Q: The target is a DUF4248 domain-containing protein from Bacteroidaceae, with this sequence: MNLNERSCVAEETGEFRLRIYHKSELARMYFPQSRQKTASQNLSRWIQGCPELWEGLRRMGYEKTRKYYLKPEVELIVKCLGEP

The starting binder is this nanobody, numbered sequentially rather than by an antibody scheme: QLQLVETGGGLVKPGGSLRLSCVVSGFSVYRAFMAWVRQAPGKELEWVSSILAYYGKIYYEDSVKGRFTISTDNAKNTLYLQMSSLKPEDTAVYYCARGPPGTTEAAYWGQGTQVTVSS

Folding the sequences together gives this model.
């Protein structure tokens, strides 16, 4: 099993924790009723559809080929897209 | 359990008003980007309005600006759309949804509530 696909266990009380997330993990948190591929595509579309968010990630050194969002990147995502 | 339930639709004459409600369970309306999206008969989904209440961000599609007001009641975890000066062109099923401005690919959808504007 690929450990990078392991979902983070979060409290169901609605508390979202700001931390590093695997991109696939965060995508499924935003789109829990979608298949993984669809969830990842949709989150990518939301990010790129918000110029402030996309430009902010680029300034932080964001790489499309990385498998994770770093904590500061997650903070910006949440600020622009809301919590999952 | 995640659930979005819309109410408040109905038949109204042109120029009239309606208030749509969406009761949300399973996540915070206050901290999520929430949206109203509508679909008129035979037409594609059309984004109407979005709110991210925690950061005070509110957006409207051009045709509803000045007539519609989106808001939340965080204590009731409820999203609202106050519609005024309604026109026949506003006739549609209105969906409560979770997503940023301009999206018709929302994370969650309600079942929808019918709004009919007709004399």
């Amino acid at each position: 099993m690929n450990l990078n696909e392991r979902s983070c266990v979060a409290e169901e009380t609605g508390e979202f924790r700001l931390r590093i997330y695997h991109k696939s993990e965060l995508a499924r948190m935003y789109f829990p009723q979608s298949r993984q591929k669809t969830a990842s595509q949709n989150l990518s579309r939301w990010i790129q559809g918000c110029p402030e968010l996309w430009e902010g990630l680029r300034r932080m050194g964001y790489e499309k080929t990385r498998k994770y969002y770093l904590k500061p990147e997650v903070e910006l995502i949440v600020k622009c897209l809301g919590e999952p | 359990q995640l659930q979005l339930v819309e109410t408040g639709g109905g038949l109204v004459k042109p120029g009239g008003s309606l208030r749509l409600s969406c009761v949300v369970s399973g996540f915070s309306v206050y901290r999520a980007f929430m949206a109203w999206v509508r679909q008129a008969p035979g037409k594609e989904l059309e984004w109407v309005s979005s709110i991210l209440a925690y950061y005070g961000k509110i957006y409207y599609e051009d045709s509803v600006k000045g007539r519609f007001t989106i808001s939340t009641d965080n204590a009731k975890n409820t999203l609202y759309l106050q519609m005024s000066s309604l026109k026949p062109e506003d006739t549609a099923v209105y969906y409560c949804a979770r997503g940023p401005p301009g999206t018709t690919e929302a994370a969650y959808w309600g079942q929808g509530t019918q709004v009919t504007v007709s004399s």

A: Every structure and outcome here is a computer prediction, with no lab measurement behind it.

Q: Binder Y55, in CDR2, rests against target K79. What does Y55F do?

A: The candidate ranks about level with the starting design, which remains the parent, meaning the best design so far and the base for the next mutation. F55 still lies against K79, suggesting that the ring makes this contact and the hydroxyl adds little. Elsewhere, binder R98 gains contact with target Y30 and loses a hydrogen bond to the backbone of target P84.

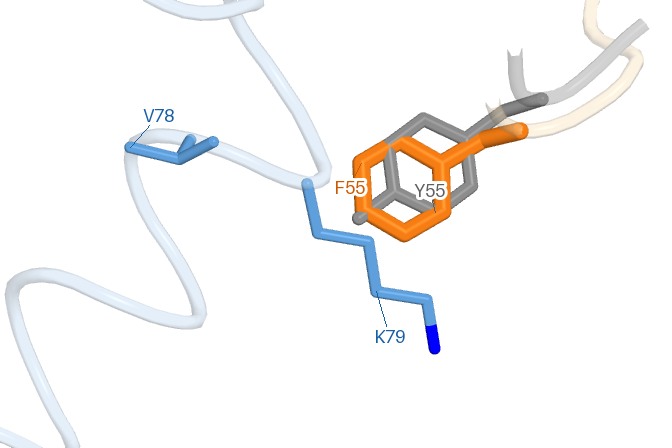
Y55F beside target V78 and K79, with the old side chain in gray, the new one in orange and target residues in blue. In every panel, a dashed line is a polar contact in that particular model; the text follows the consensus of the predictions, so the two can differ.

Q: In CDR1, F33 touches target C80 and L81. How does F33I fare?

A: The modelled interface improves, and this candidate becomes the parent. I33 keeps the L81 contact but no longer presses on C80. A smaller, branched hydrophobic side chain may fit beside L81 more comfortably than a ring, though the contacts alone don't explain the gain.

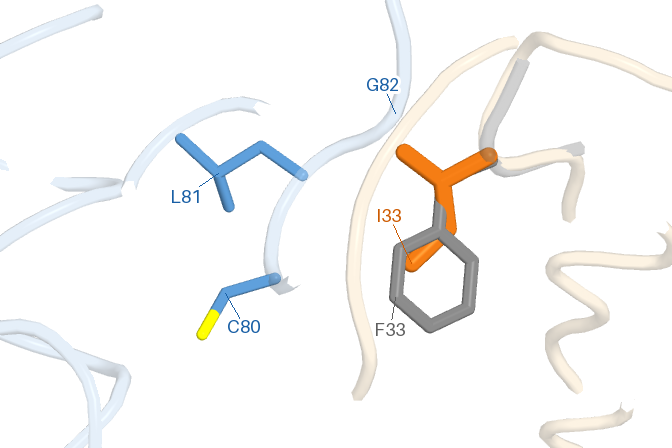
F33I with target C80, L81 and G82.

Q: G99, in CDR3, only grazes target W46. What happens with G99F?

A: It scores far below the parent and is dropped. The model cannot place the binder with confidence, so there are no new contacts to trust. Possibly the ring has no room, or the loop needs a backbone shape that glycine adopts most easily.

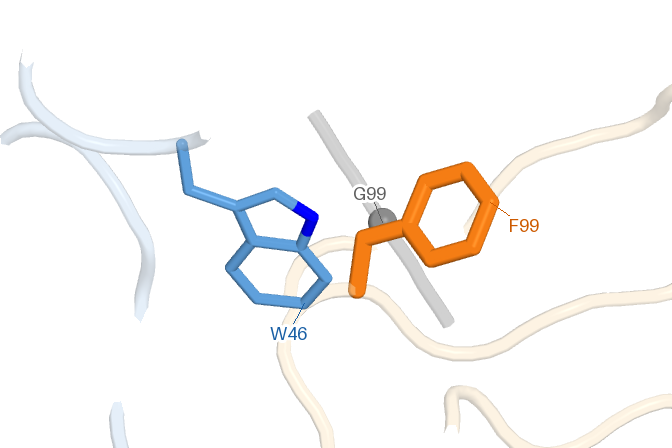
G99F laid onto the parent's pose, next to target W46.

Q: Its CDR3 neighbour R98 hydrogen-bonds to the backbone of target E83 and P84 and leans on P84. What about R98H?

A: This candidate is predicted to bind much more weakly. H98 only brushes target W46, E83 and P84. Binder P100 also comes away from target L81, and the backbone of binder E105 loses its hydrogen bond to W46. Histidine is shorter than arginine and usually neutral, so it probably cannot hold the end of the target chain in the same way.

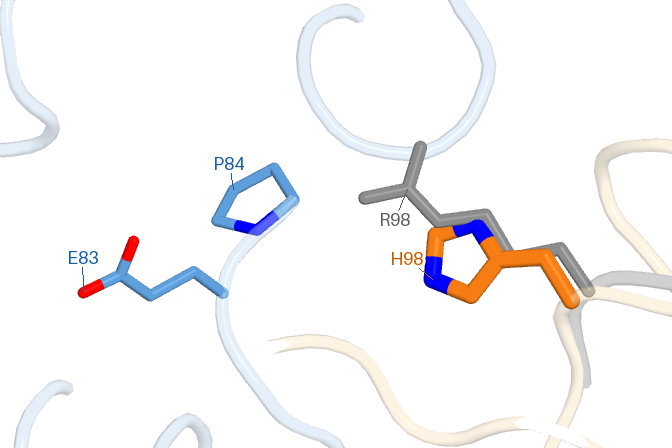
R98H beside target E83 and P84.

Q: Back at binder G99, with its faint touch on target W46, what does G99Y give?

A: It ranks far lower than the parent, again without a reliable placement on the target. Adding a hydroxyl to the ring rescues nothing, which fits the idea that bulk or lost flexibility is the problem. Glycine stays.

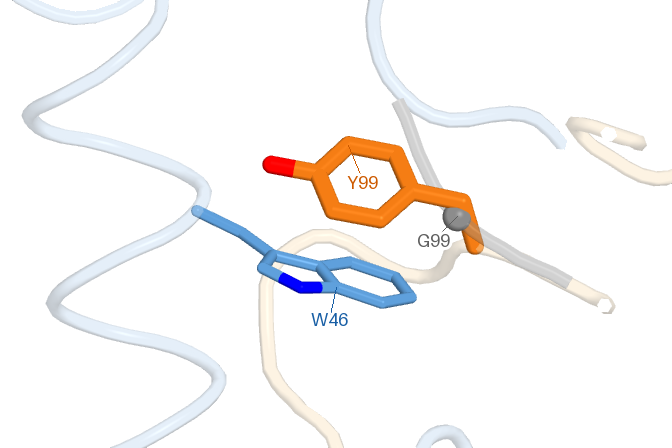
G99Y overlaid on the parent's pose, with target W46.

Q: L52, in CDR2, sits against target G82. What is the effect of L52G?

A: The modelled interface deteriorates sharply. G52 makes no lasting contact with the target, and binder K57 loses its hydrogen bond to target K79. The binder's P100 contact with target L81 and its E105 backbone bond to target W46 go too. Since G82 has no side chain, leucine probably covers a flat patch of backbone there, and removing it may loosen the surrounding fit.

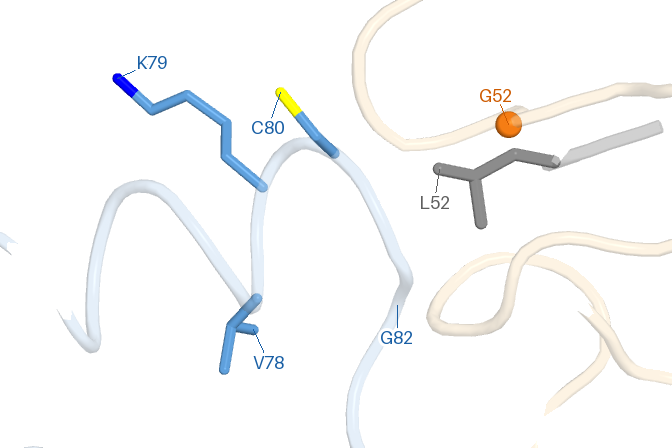
L52G near target V78, K79, C80 and G82.

Q: And R98Y, replacing the binder arginine that bonds to the backbone of target E83 and P84?

A: By the model, this candidate is much less likely to bind. Y98 settles against target W46 instead, and the binder shifts its position. Neither ring tried here reproduces arginine's hydrogen bonds, so its long reach and charged tip seem to matter. The parent keeps R98.

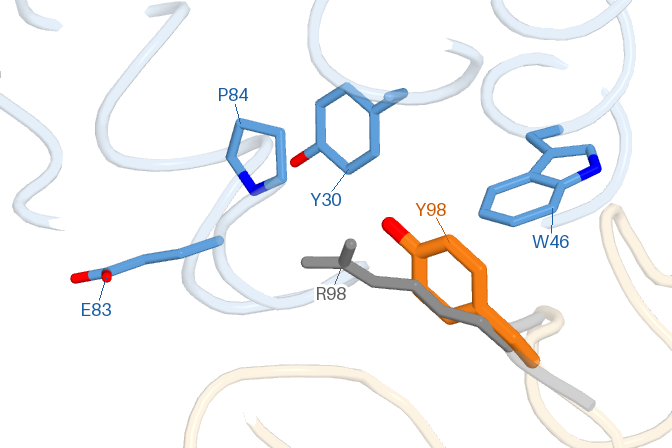
R98Y among target Y30, W46, E83 and P84.

Q: K57, in CDR2, donates a hydrogen bond to the backbone of target K79. How does K57T compare?

A: It scores below the parent and is not kept. T57 has no stable contact with the target. Threonine can form hydrogen bonds, but it is probably too short to span the gap that lysine crosses.

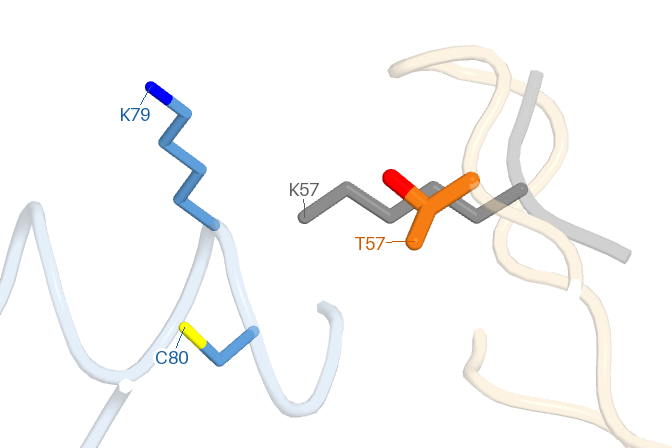
K57T with target K79 and C80.

Q: What if binder L52, which covers target G82, takes the mutation L52Y?

A: Predicted binding is much weaker. Y52 lies against target K79 and G82 and hydrogen-bonds to the backbone of V78. However, the bonds from binder K57 to target K79 and from the binder's E105 backbone to target W46 disappear. The larger ring may make its own contacts at the cost of pushing other parts of the interface apart.

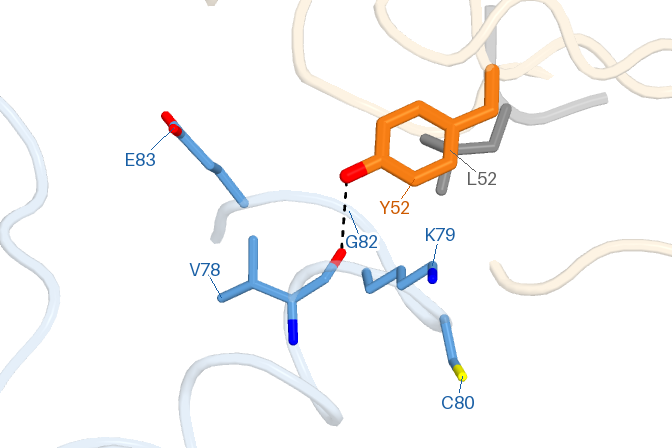
L52Y alongside target V78, K79, C80, G82 and E83.

Q: How about L52S, at that same leucine facing target G82?

A: The candidate ranks far lower, and the model finds no convincing way to seat it on the target. Serine is small and polar, so it presumably cannot supply leucine's packing. Together with glycine and tyrosine, it points to a need for a medium-sized hydrophobic side chain, and L52 stays.

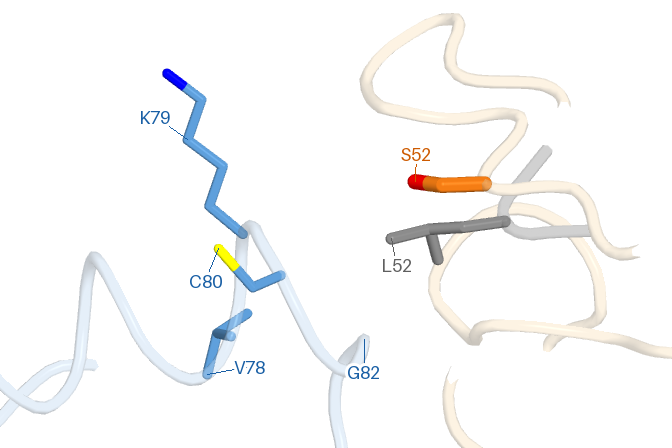
L52S beside target V78, K79, C80 and G82.

Q: In the parent, CDR3 residue A107 nestles against target F31 and W46. What follows from A107M?

A: The modelled interface deteriorates badly. M107 touches target Y30 and W46, while binder L52 gains contact with target K79 and binder K57 forms a salt bridge with target E52. Against that, binder P100 leaves target L81, binder Y108 leaves target P32, and the binder's E105 backbone bond to W46 is lost. Methionine likely needs more room than this aromatic patch offers and displaces the loop.

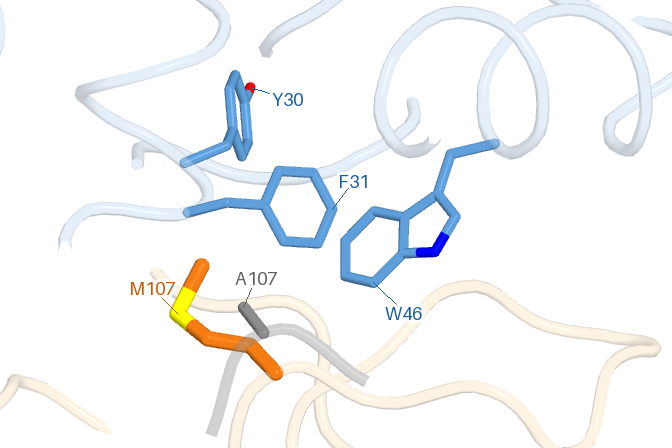
A107M with target Y30, F31 and W46.

Q: T103, also in CDR3, makes only glancing contact with target W46. What does T103N do?

A: It ranks lower than the parent, so threonine is retained. N103 just skims target R45 and W46, and these contacts don't explain the decline. An effect on the loop's own shape is possible.

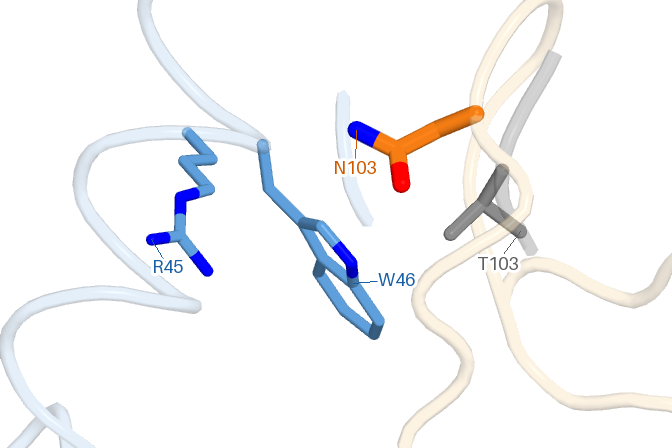
T103N near target R45 and W46.

Q: P100, in the same loop, lies against target W46 and L81. How does P100F turn out?

A: This candidate scores far below the parent. F100 keeps those contacts and reaches target C50, but W46 loses its contact with binder A107 and its hydrogen bond to the backbone of binder E105. Proline's compact, rigid ring may shape the loop around W46 in a way phenylalanine cannot.

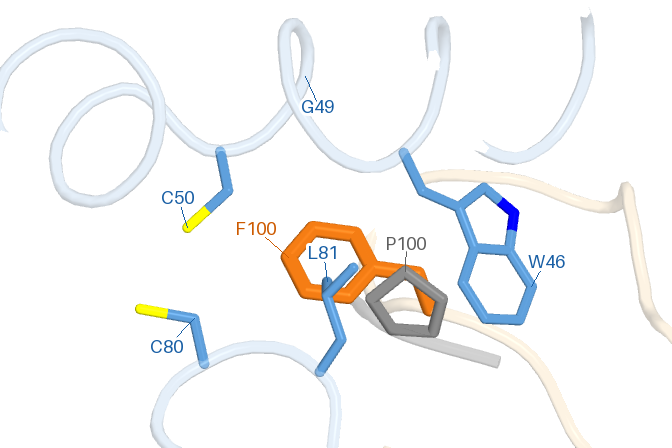
P100F among target W46, G49, C50, C80 and L81.

Q: At the end of CDR3, Y108 rests on target P32. What about Y108F?

A: It is predicted to bind more tightly, and it joins F33I in the parent. F108 contacts target Q33 as well as P32. Removing the hydroxyl may let the ring sit closer to this target loop without having to bury a polar group.

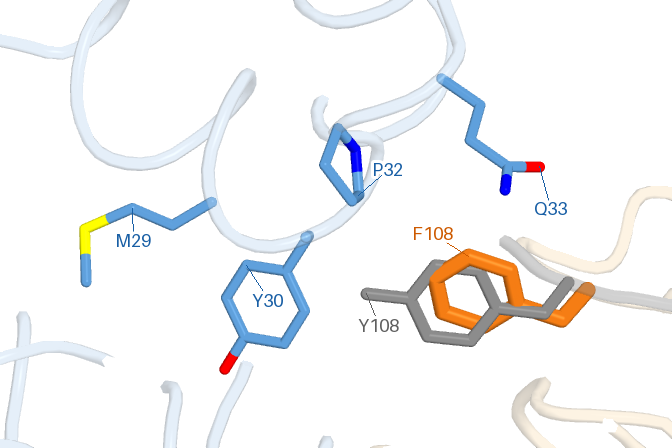
Y108F beside target M29, Y30, P32 and Q33.

Q: Binder E105, in CDR3, forms a salt bridge with target R45, and its backbone hydrogen-bonds to target W46. What happens with E105V?

A: The candidate ranks higher and becomes the new parent. V105 gives up the salt bridge, keeps the backbone hydrogen bond and packs against target N42 and W46. Salt bridges exposed to water often contribute little, so a compact hydrophobic group beside the tryptophan is plausibly worth more than the charge pair.

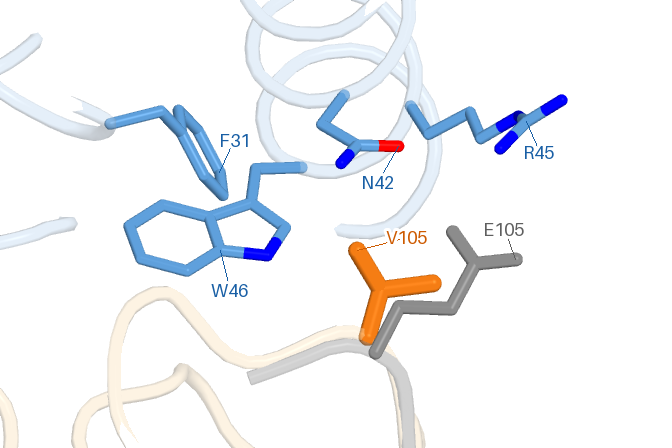
E105V with target F31, N42, R45 and W46.

Q: On this parent, what does P100L do to the binder proline that touches target W46 and L81?

A: The model makes it far less likely to bind. L100 still meets both W46 and L81, so the contacts leave the drop unexplained. As with phenylalanine, the missing feature may be proline's small size or its restraint on the backbone.

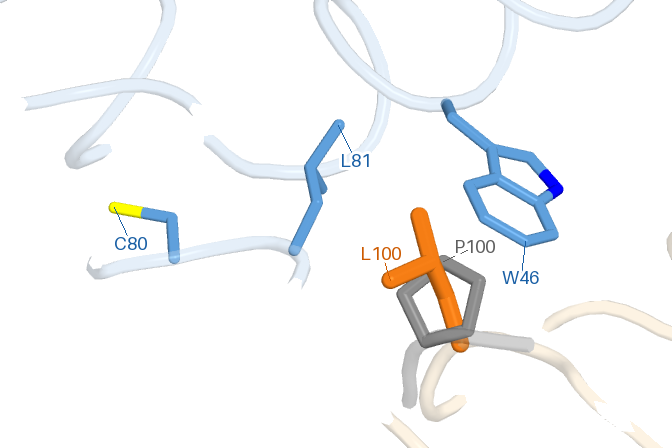
P100L next to target W46, C80 and L81.

Q: R31, in CDR1, lies along target E83, with a salt bridge between their side chains and a hydrogen bond between their backbones. How does R31G fare?

A: Predicted binding weakens, and the parent keeps arginine. G31 preserves the backbone hydrogen bond but loses the packing and the salt bridge. That suggests the side chain contributes in its own right, although glycine's extra flexibility could also play a part.

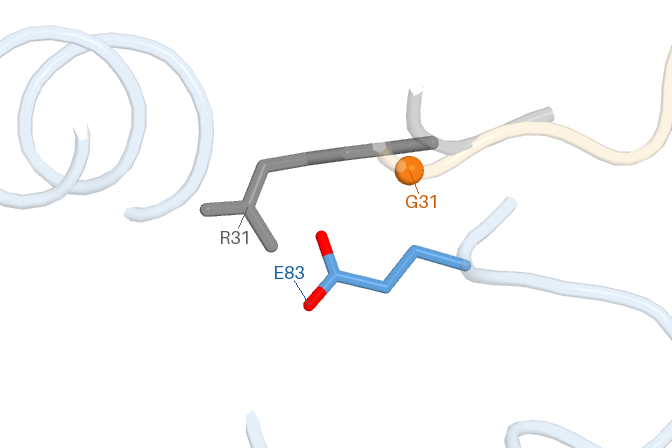
R31G beside target E83.

Q: With F108 and V105 now in the binder, and P100 still against target W46 and L81, what does P100F give?

A: Once more it scores far below the parent. F100 touches target W46, C50 and L81, and binder I33 gains a contact with W46 while binder A107 loses its own. A large drop in both backgrounds, along with the leucine result, suggests that hydrophobic contact alone cannot replace this proline.

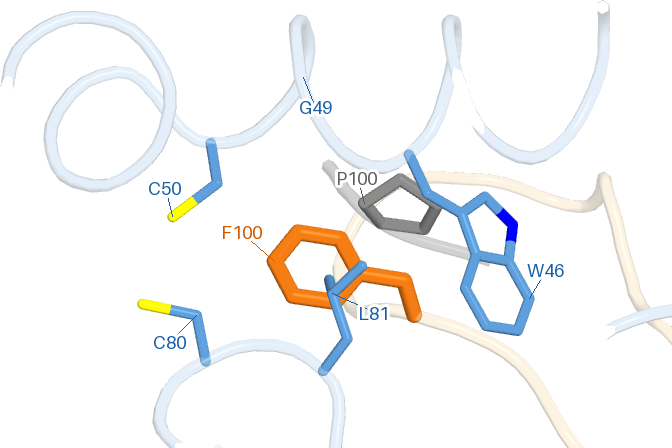
P100F with target W46, G49, C50, C80 and L81.

Q: Which design ranks highest overall?

A: It is the one carrying F33I, Y108F and E105V, which scores far above the starting design and has a confidently predicted interface. Its sequence is: QLQLVETGGGLVKPGGSLRLSCVVSGFSVYRAIMAWVRQAPGKELEWVSSILAYYGKIYYEDSVKGRFTISTDNAKNTLYLQMSSLKPEDTAVYYCARGPPGTTVAAFWGQGTQVTVSS

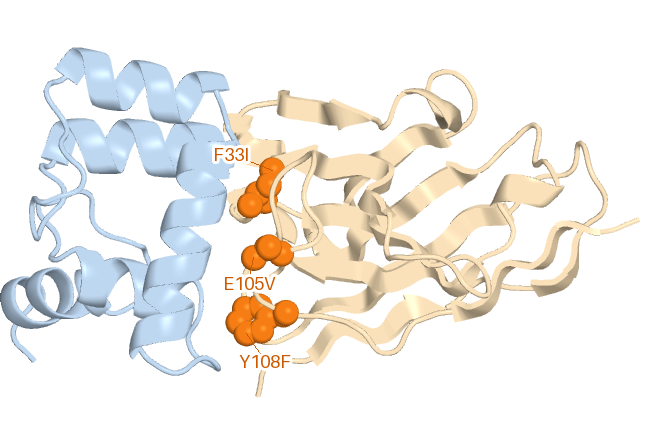
The whole final complex, with the target in pale blue, the binder in pale orange and the side chains that differ from the start as orange spheres.

Q: What does this target want from a binder?

A: The predictions favor compact, nonpolar side chains around target W46 and L81. In the binder, P100 touches both, I33 meets L81, A107 fits against target F31 and W46, and V105 packs against target N42 and W46 while its backbone bonds to W46. Nearby, target P32 and Q33 favor phenylalanine over tyrosine at binder position 108.

Along the target's C-terminal stretch, the predictions favor a medium-sized hydrophobic residue, binder L52, over target G82, with long, positively charged side chains around it. Binder K57 reaches the backbone of target K79, and binder R31 pairs with target E83. Binder R98 rests on target P84, although its earlier hydrogen bonds do not appear in the final model. Binder position 55, beside target V78 and K79, accepts either tyrosine or phenylalanine.

The predictions disfavor aromatic rings at binder positions 98 and 99, larger side chains at 100 and 107, very small or aromatic ones at 52, and asparagine at 103. They also argue against trimming R31 or K57. Extra contacts are not enough by themselves: several bulkier residues reach new parts of the target while existing contacts fall away, and those candidates rank far lower.